# Designing a minibinder against a bacterial ACT domain-containing protein

The target is an ACT domain-containing protein from bacteria.

Target sequence: MPDKIRRIDYYYVTVPDKPGEGSRVLTALRKAGINLLGVSAFPHGARKSQLDLIPEDNAAFTKAAKAAGLKLSKKKSGFLIQAEDRPGAIAEITSKLAEAKINTTSVQAFCAGAGRCGGMLWVKPADLRKAAKILGVSQAAAANTSDVVDEASEESFPASDAPSWTFGHS

Starting binder, a 68-residue minibinder: GIVAFQVDEDKNAFIAASPDATPEEIEAARDVFRSVGVDPDSDRVSFEIVDFDELGNAYNYHFIRFRN

Every structure and binding outcome here comes from prediction, and none has been measured.

## The binder's fourth strand and its flanks

The first mutant, F52E/I64Y, is predicted to stabilize the complex and becomes the parent. Binder F52, in the second helix, lay against target F110, whereas the glutamate finds no lasting partner. Just past the fourth strand, the tyrosine trades the isoleucine's contacts with target L80 and M120 for V39 and S153. The binder also repositions, so the gain may reflect its overall fit as much as either side chain.

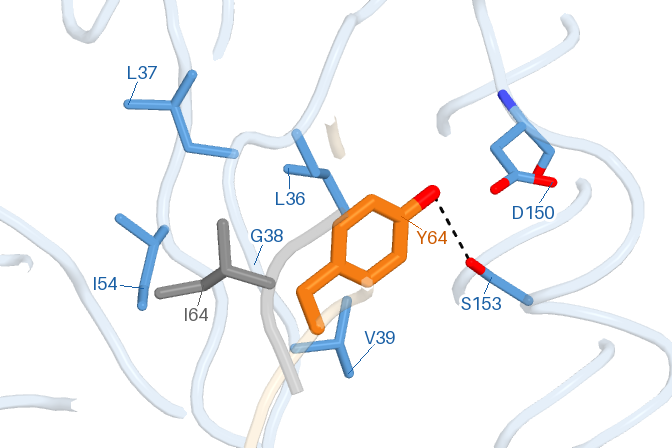
I64Y near target L37, V39 and S153, with the old side chain in gray, the new one in orange and target residues in blue. Throughout, dashed lines are the polar contacts of just the one model drawn; the discussion ignores those that don't recur across predictions.

N60P/Y61E is predicted to destabilize the complex. In the parent, N60 grazes target V39 to A41, and Y61 rests on target A41, P158, A162 and P163. Neither replacement holds a contact, and the binder moves. Proline has no backbone NH to donate and may suit this strand poorly, though the glutamate could share the blame.

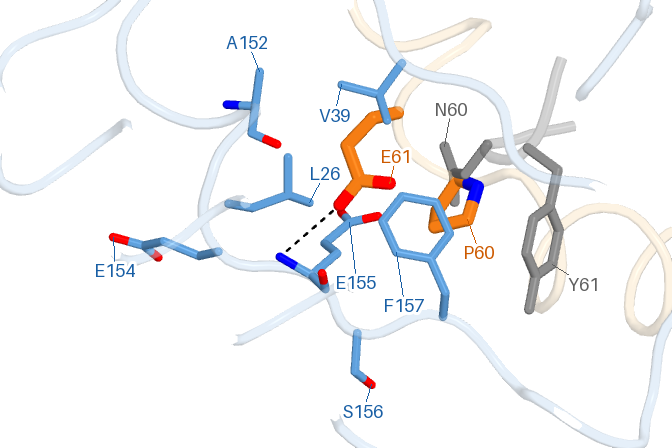
N60P and Y61E near target V39, S156 and F157, with the old binder overlaid on the new pose.

For K11S/D31F/Y61H/H62L, the prediction is a much less stable complex. As the binder shifts, F31 settles on target A91, H61 meets target F157, and L62 hydrogen-bonds to the backbone of target V39. Against those gains, serine loses the bond from K11 to the backbone of target T104. Lysine's reach may matter there, but this mutant does not isolate it.

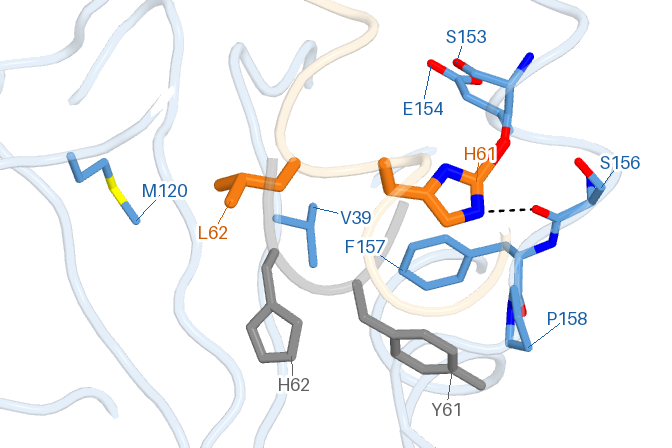
Y61H and H62L near target V39, F157 and P158, with the old binder overlaid on the new pose.

F5Y/E24D/Y61A/F66W is predicted to stabilize the complex, and all four changes pass into the new parent. In the first strand, Y5 keeps the backbone bond to target A109 but stops packing on target I90. D24 only brushes target P87, W66 only brushes target Q82, and A61 gives up the tyrosine's broad packing. These lighter contacts do not explain the gain, though they suggest that a ring at binder position 61 is dispensable.

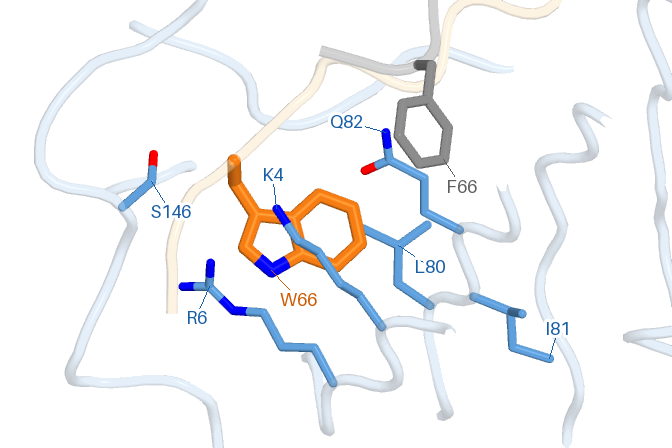
F66W near target K4, L80 and Q82, with the old binder overlaid on the new pose.

With A58P/H62L/W66F/R67K, the complex is predicted to lose stability. L62 again bonds to the backbone of target V39, F66 lies on target L37 and G38, and both F66 and K67 use their backbones to bond to target Q82. However, P58 leaves target P163 and W165, and the shifted binder loses the packing of A4 on target F110. A proline in the second helix may cost more than the new contacts return.

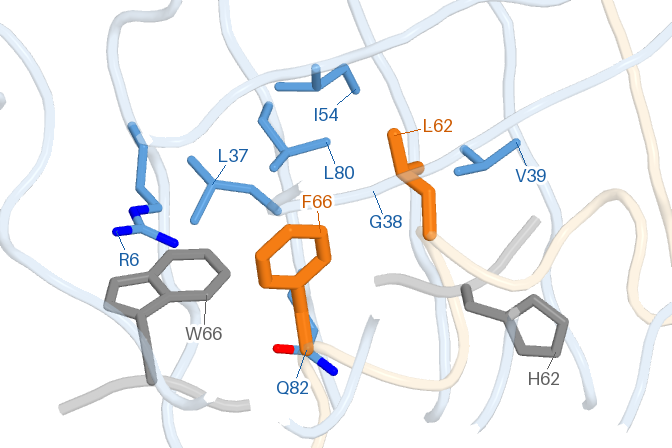
W66F and H62L near target L37, G38, V39 and Q82, with the old binder overlaid on the new pose.

## The helices and the target's hydrophobic patches

V32S/N57I is predicted to destabilize the complex severely. From the first helix, V32 nestles among target I90, A91 and V107. Serine keeps only A91, adding a hydrogen bond to its backbone, and binder V7 loses its bond to target S106. I57 gains a contact with target A159. A small polar group probably covers the greasy patch poorly, although the two changes are not separated.

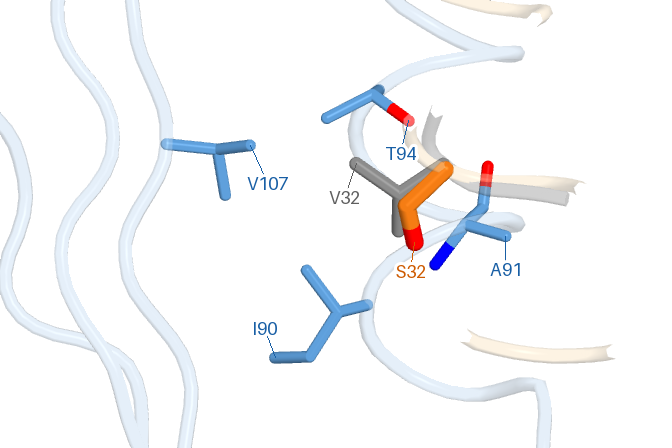
V32S among target I90, A91, T94 and V107.

Y5F/F14A/N60V/W66L should, by prediction, destabilize the complex. F5 regains target I90, A14 still reaches target F167, V60 skims target S156 instead of P158, and L66 finds target L37. Elsewhere, binder A4 comes off target F110 and binder V32 off target V107. That loosening near the paired strands may outweigh the local gains.

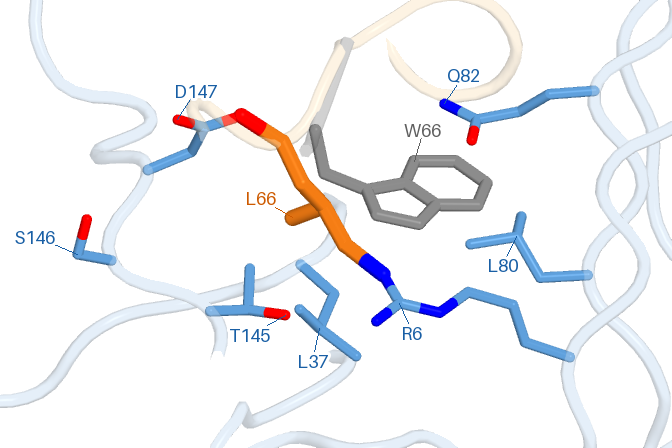
W66L near target L37, L80 and Q82.

E25A/Y59I is predicted to leave the complex less stable. Alanine loses the packing of E25 on target P87, while isoleucine, in the loop before the fourth strand, stays on target F110 as the binder shifts. The glutamate's carbon chain may be useful against the proline, or a flat ring may suit F110 better than a branched side chain.

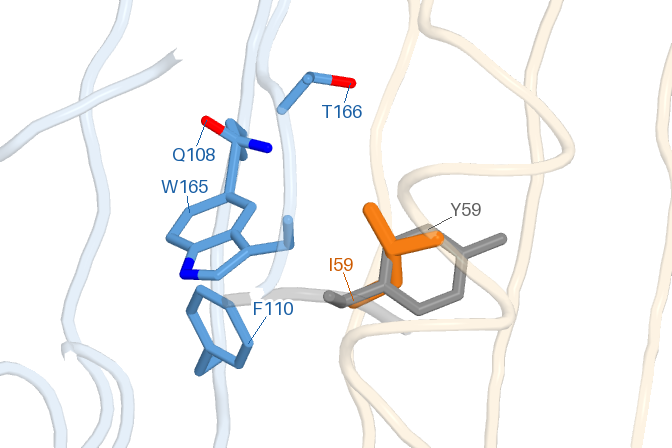
Y59I near target Q108, F110 and W165, with the old binder overlaid on the new pose.

Destabilization is also predicted for A28G/A58S. Glycine removes the methyl group that rested on target P87 and only skims target G88 and A91. Serine stays faintly in touch with target W165 but not P163. Binder E25 also ends up near target D85, pairing like charges. Both new residues favor helices less than alanine does, which may add to the penalty.

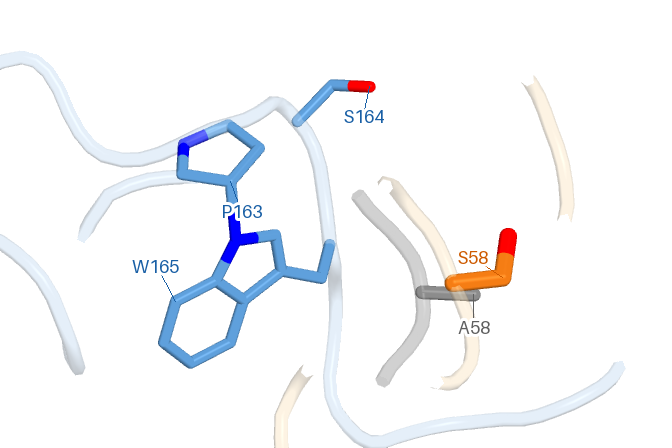
A58S beside target P163, S164 and W165.

## The paired strands and their surroundings

E9D/V36A/F63Y/Y64F is predicted to destabilize the complex greatly. D9 adds a backbone bond to target T105 and Y63 reaches target F42 and F110, while F64 loses a light touch on target L37. A36 hardly reaches target T104, where valine packed, and the bonds from binder K11 to target T104 and binder S35 to target T94 both disappear. The damage plausibly centers on this end of the interface.

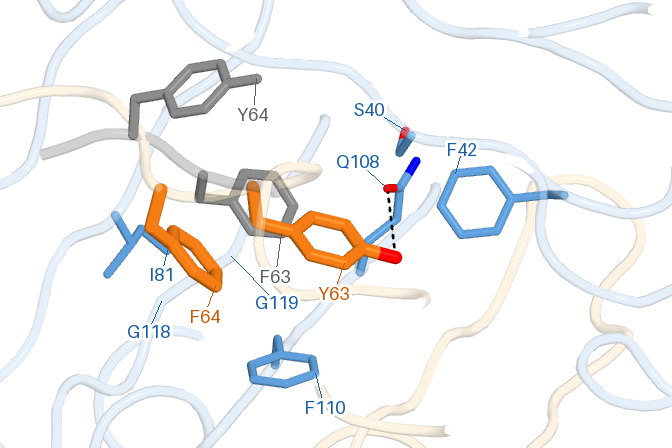
F63Y and Y64F near target S40, F42 and F110.

The F14L/E25R mutant is predicted to lower the stability of the complex. L14, in the second strand, contacts target W165 as well as F167, and R25 forms a salt bridge with target D85 in place of packing on P87. Along the first strand, however, G1 loses its backbone bond to target G113, Q6 its bond to target Q108, and E9 its packing on target T105. The salt bridge apparently cannot offset that fraying.

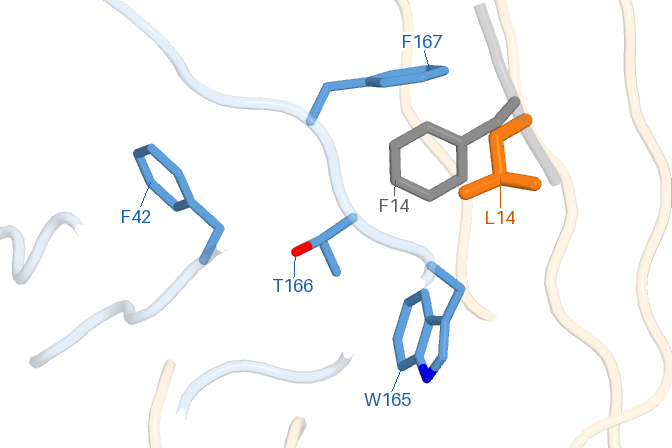
F14L near target F42, W165 and F167.

A large destabilization is predicted for A4P/Y64F. No reliable binding arrangement emerges, so the new contacts cannot be read. In the parent, A4 lies on target F110, between binder residues that pair with target C111 and A109. Proline would probably distort that strand. Y64F has now appeared in two large losses, though, and cannot be cleared.

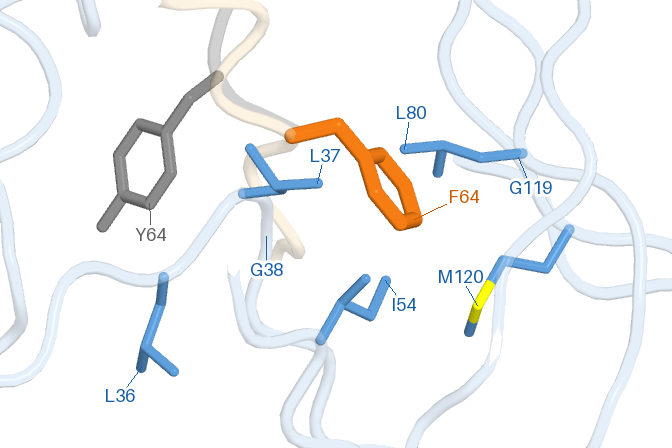
Y64F near target L37, L80 and M120, with the mutant overlaid on the parent's pose.

Q6L/K11I/A28L/A58L is predicted to make the complex far less stable. The binder moves, with L28 covering target P87 and G88 and L58 covering target P163 and W165. L6 still lies on target Q108 but cannot make glutamine's hydrogen bond, and I11 loses the bond to target T104. Extra hydrophobic surface seems a poor exchange for these polar links.

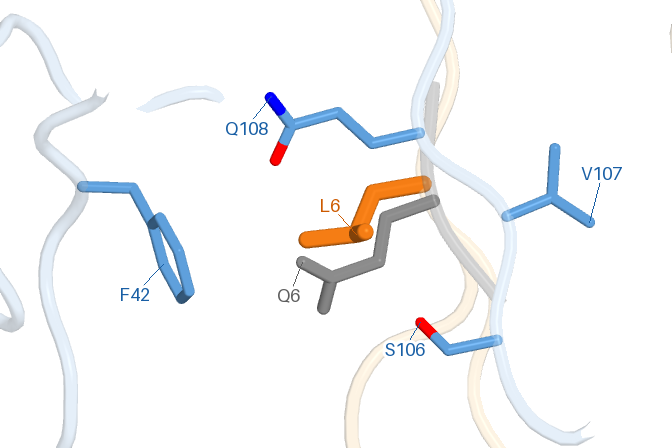
Q6L near target F42, S106 and Q108.

For E9N/F14M, the predicted effect is to destabilize the complex. Methionine keeps the contact with target F167, but the shorter asparagine only grazes target T105 and S106, and binder Q6 loses its bond to target Q108. Glutamate's length and phenylalanine's rigid ring may each help hold the first strand in place.

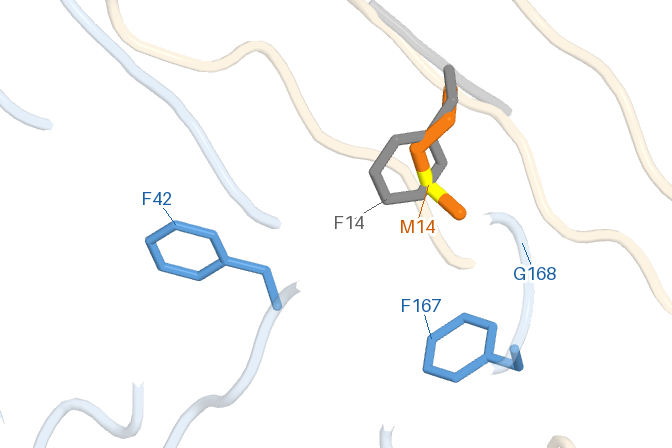
F14M near target F42, F167 and G168.

D8S/F14L/V32I/E48R is predicted to destabilize the complex sharply, and yields no trustworthy bound structure. In the parent, D8 only skirts target T105 and S106 and E48 has no regular partner, whereas F14 packs on target F167 and V32 on target I90, A91 and V107. Isoleucine might crowd that patch, but without a dependable structure this is conjecture.

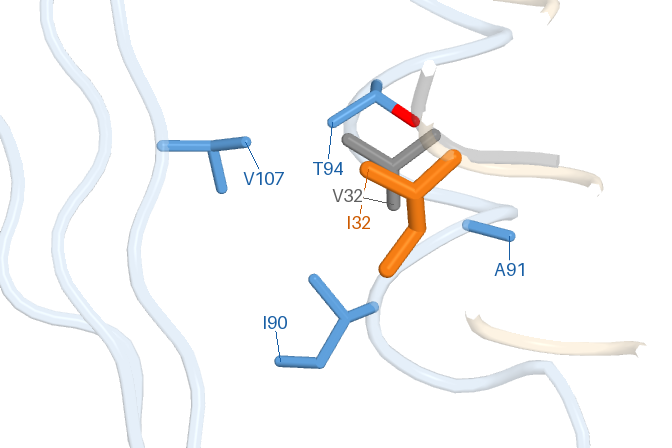
V32I among target I90, A91, T94 and V107.

## The faces toward the target's sheet and tail

V3F/A58R/N60L/R67S is predicted to destabilize the complex. F3 keeps its backbone bond to target C111 and now packs on it too. L60 gathers target V39, A41, W165 and F167 and bonds to the A41 backbone, while R58 and S67 make only glancing contacts. The binder shifts and E9 leaves target T105, but the contacts, richer on balance, do not account for the result.

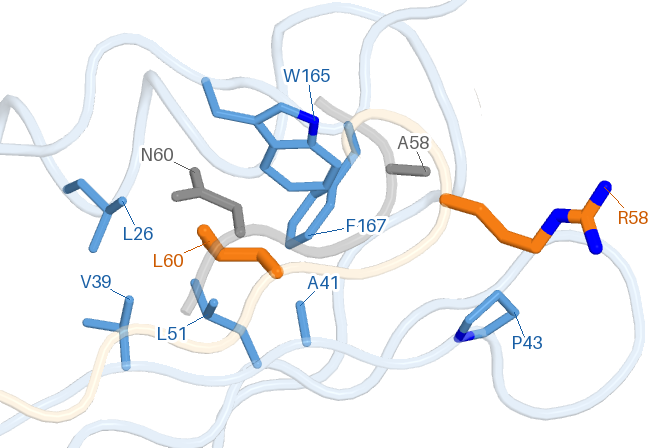
N60L and A58R near target V39, A41, W165 and F167, with the old binder overlaid on the new pose.

A61Q/Y64W is predicted to leave the stability of the complex essentially unchanged, so the parent stays. Q61 bonds to the backbone of target A41 and rests on target P158. W64 spreads over target I54, L80, G118 and M120, where tyrosine merely brushed L37. This region seems to accept larger side chains without rewarding them.

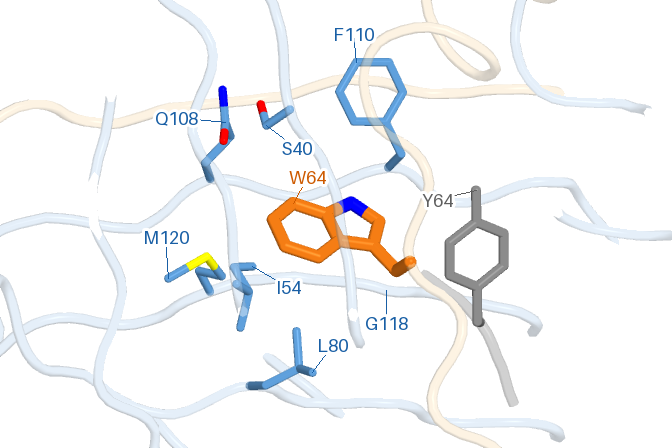
Y64W near target I54, L80, G118 and M120, with the old binder overlaid on the new pose.

Y5F/F14A is predicted to destabilize the complex, even without the N60V and W66L that accompanied it earlier. Again F5 regains target I90, A14 stays on target F167, and binder V32 loses target V107. Either the hydroxyl at position 5 or the ring at 14 could be what is missed. The other losing mutants that replace F14 hint at the ring.

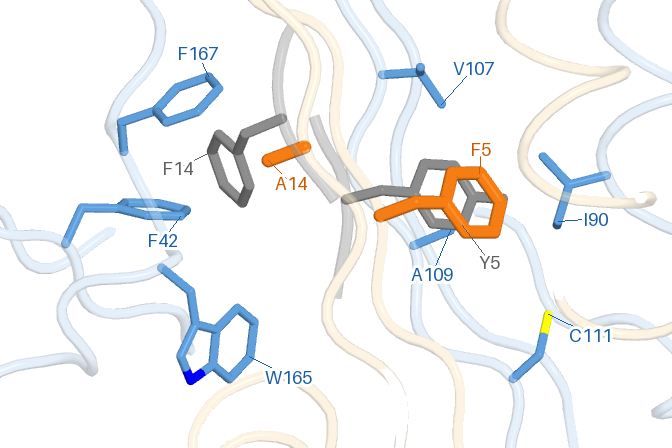
Y5F and F14A near target I90, V107, A109 and F167.

With D8T/F14Y/A28V/Y64D, the complex is predicted to be strongly destabilized. T8 remains marginal at target T105 and S106, V28 covers target P87 and G88, and D64 just reaches target H44. Y14 loses target F167 altogether. In the shifted binder, Q6 no longer bonds to target Q108 and Y59 leaves target F110, so several anchors slip together and no one change can be blamed.

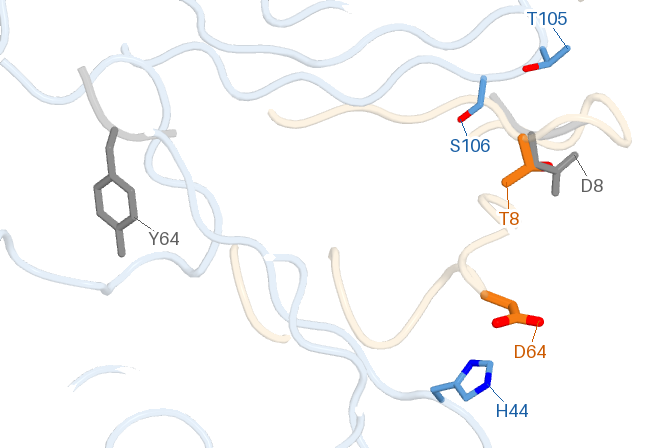
Y64D and D8T near target H44, T105 and S106, with the old binder overlaid on the new pose.

## What this target asks of a binder

The best design carries F5Y/E24D/F52E/Y61A/I64Y/F66W. It is predicted to form a more stable complex than the starting binder, and its interface is modelled with confidence.

Final sequence: GIVAYQVDEDKNAFIAASPDATPDEIEAARDVFRSVGVDPDSDRVSFEIVDEDELGNAYNAHFYRWRN

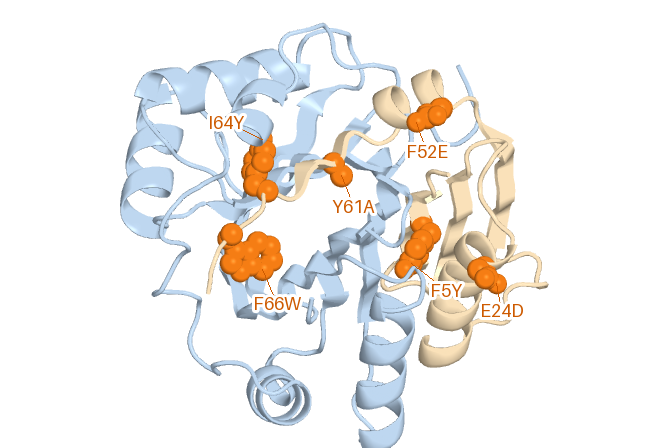
The final complex, with the target in pale blue, the binder in pale orange and side chains that differ from the start as orange spheres.

Above all, the predictions favor an intact strand pairing, with binder G1, V3, Y5 and V7 bonded to the backbone of target G113, C111, A109 and V107. Around it they favor A4 and aromatic Y59 against target F110, and phenylalanine at binder position 14 against target F167. They also favor polar side chains that can reach their partners: Q6 bonding to target Q108, K11 to target T104 and S35 to target T94, with E9 lying on target T105.

On the binder's first helix, the preference is for compact hydrophobic residues: A28 on target P87, V32 on target I90, A91 and V107, and V36 on target T104. E25 adds packing on P87. Mutants with either smaller or larger residues at 28 or 32 all fare worse. Binder positions 61 and 64 allow some latitude, with glutamine and tryptophan tolerated as a pair.

The predictions argue against prolines in the binder's strands or second helix, against replacing K11 or F14, and against adding peripheral contacts at the expense of the paired strand. Since every mutant combines changes, these preferences are inferred from recurring patterns rather than established for any single residue.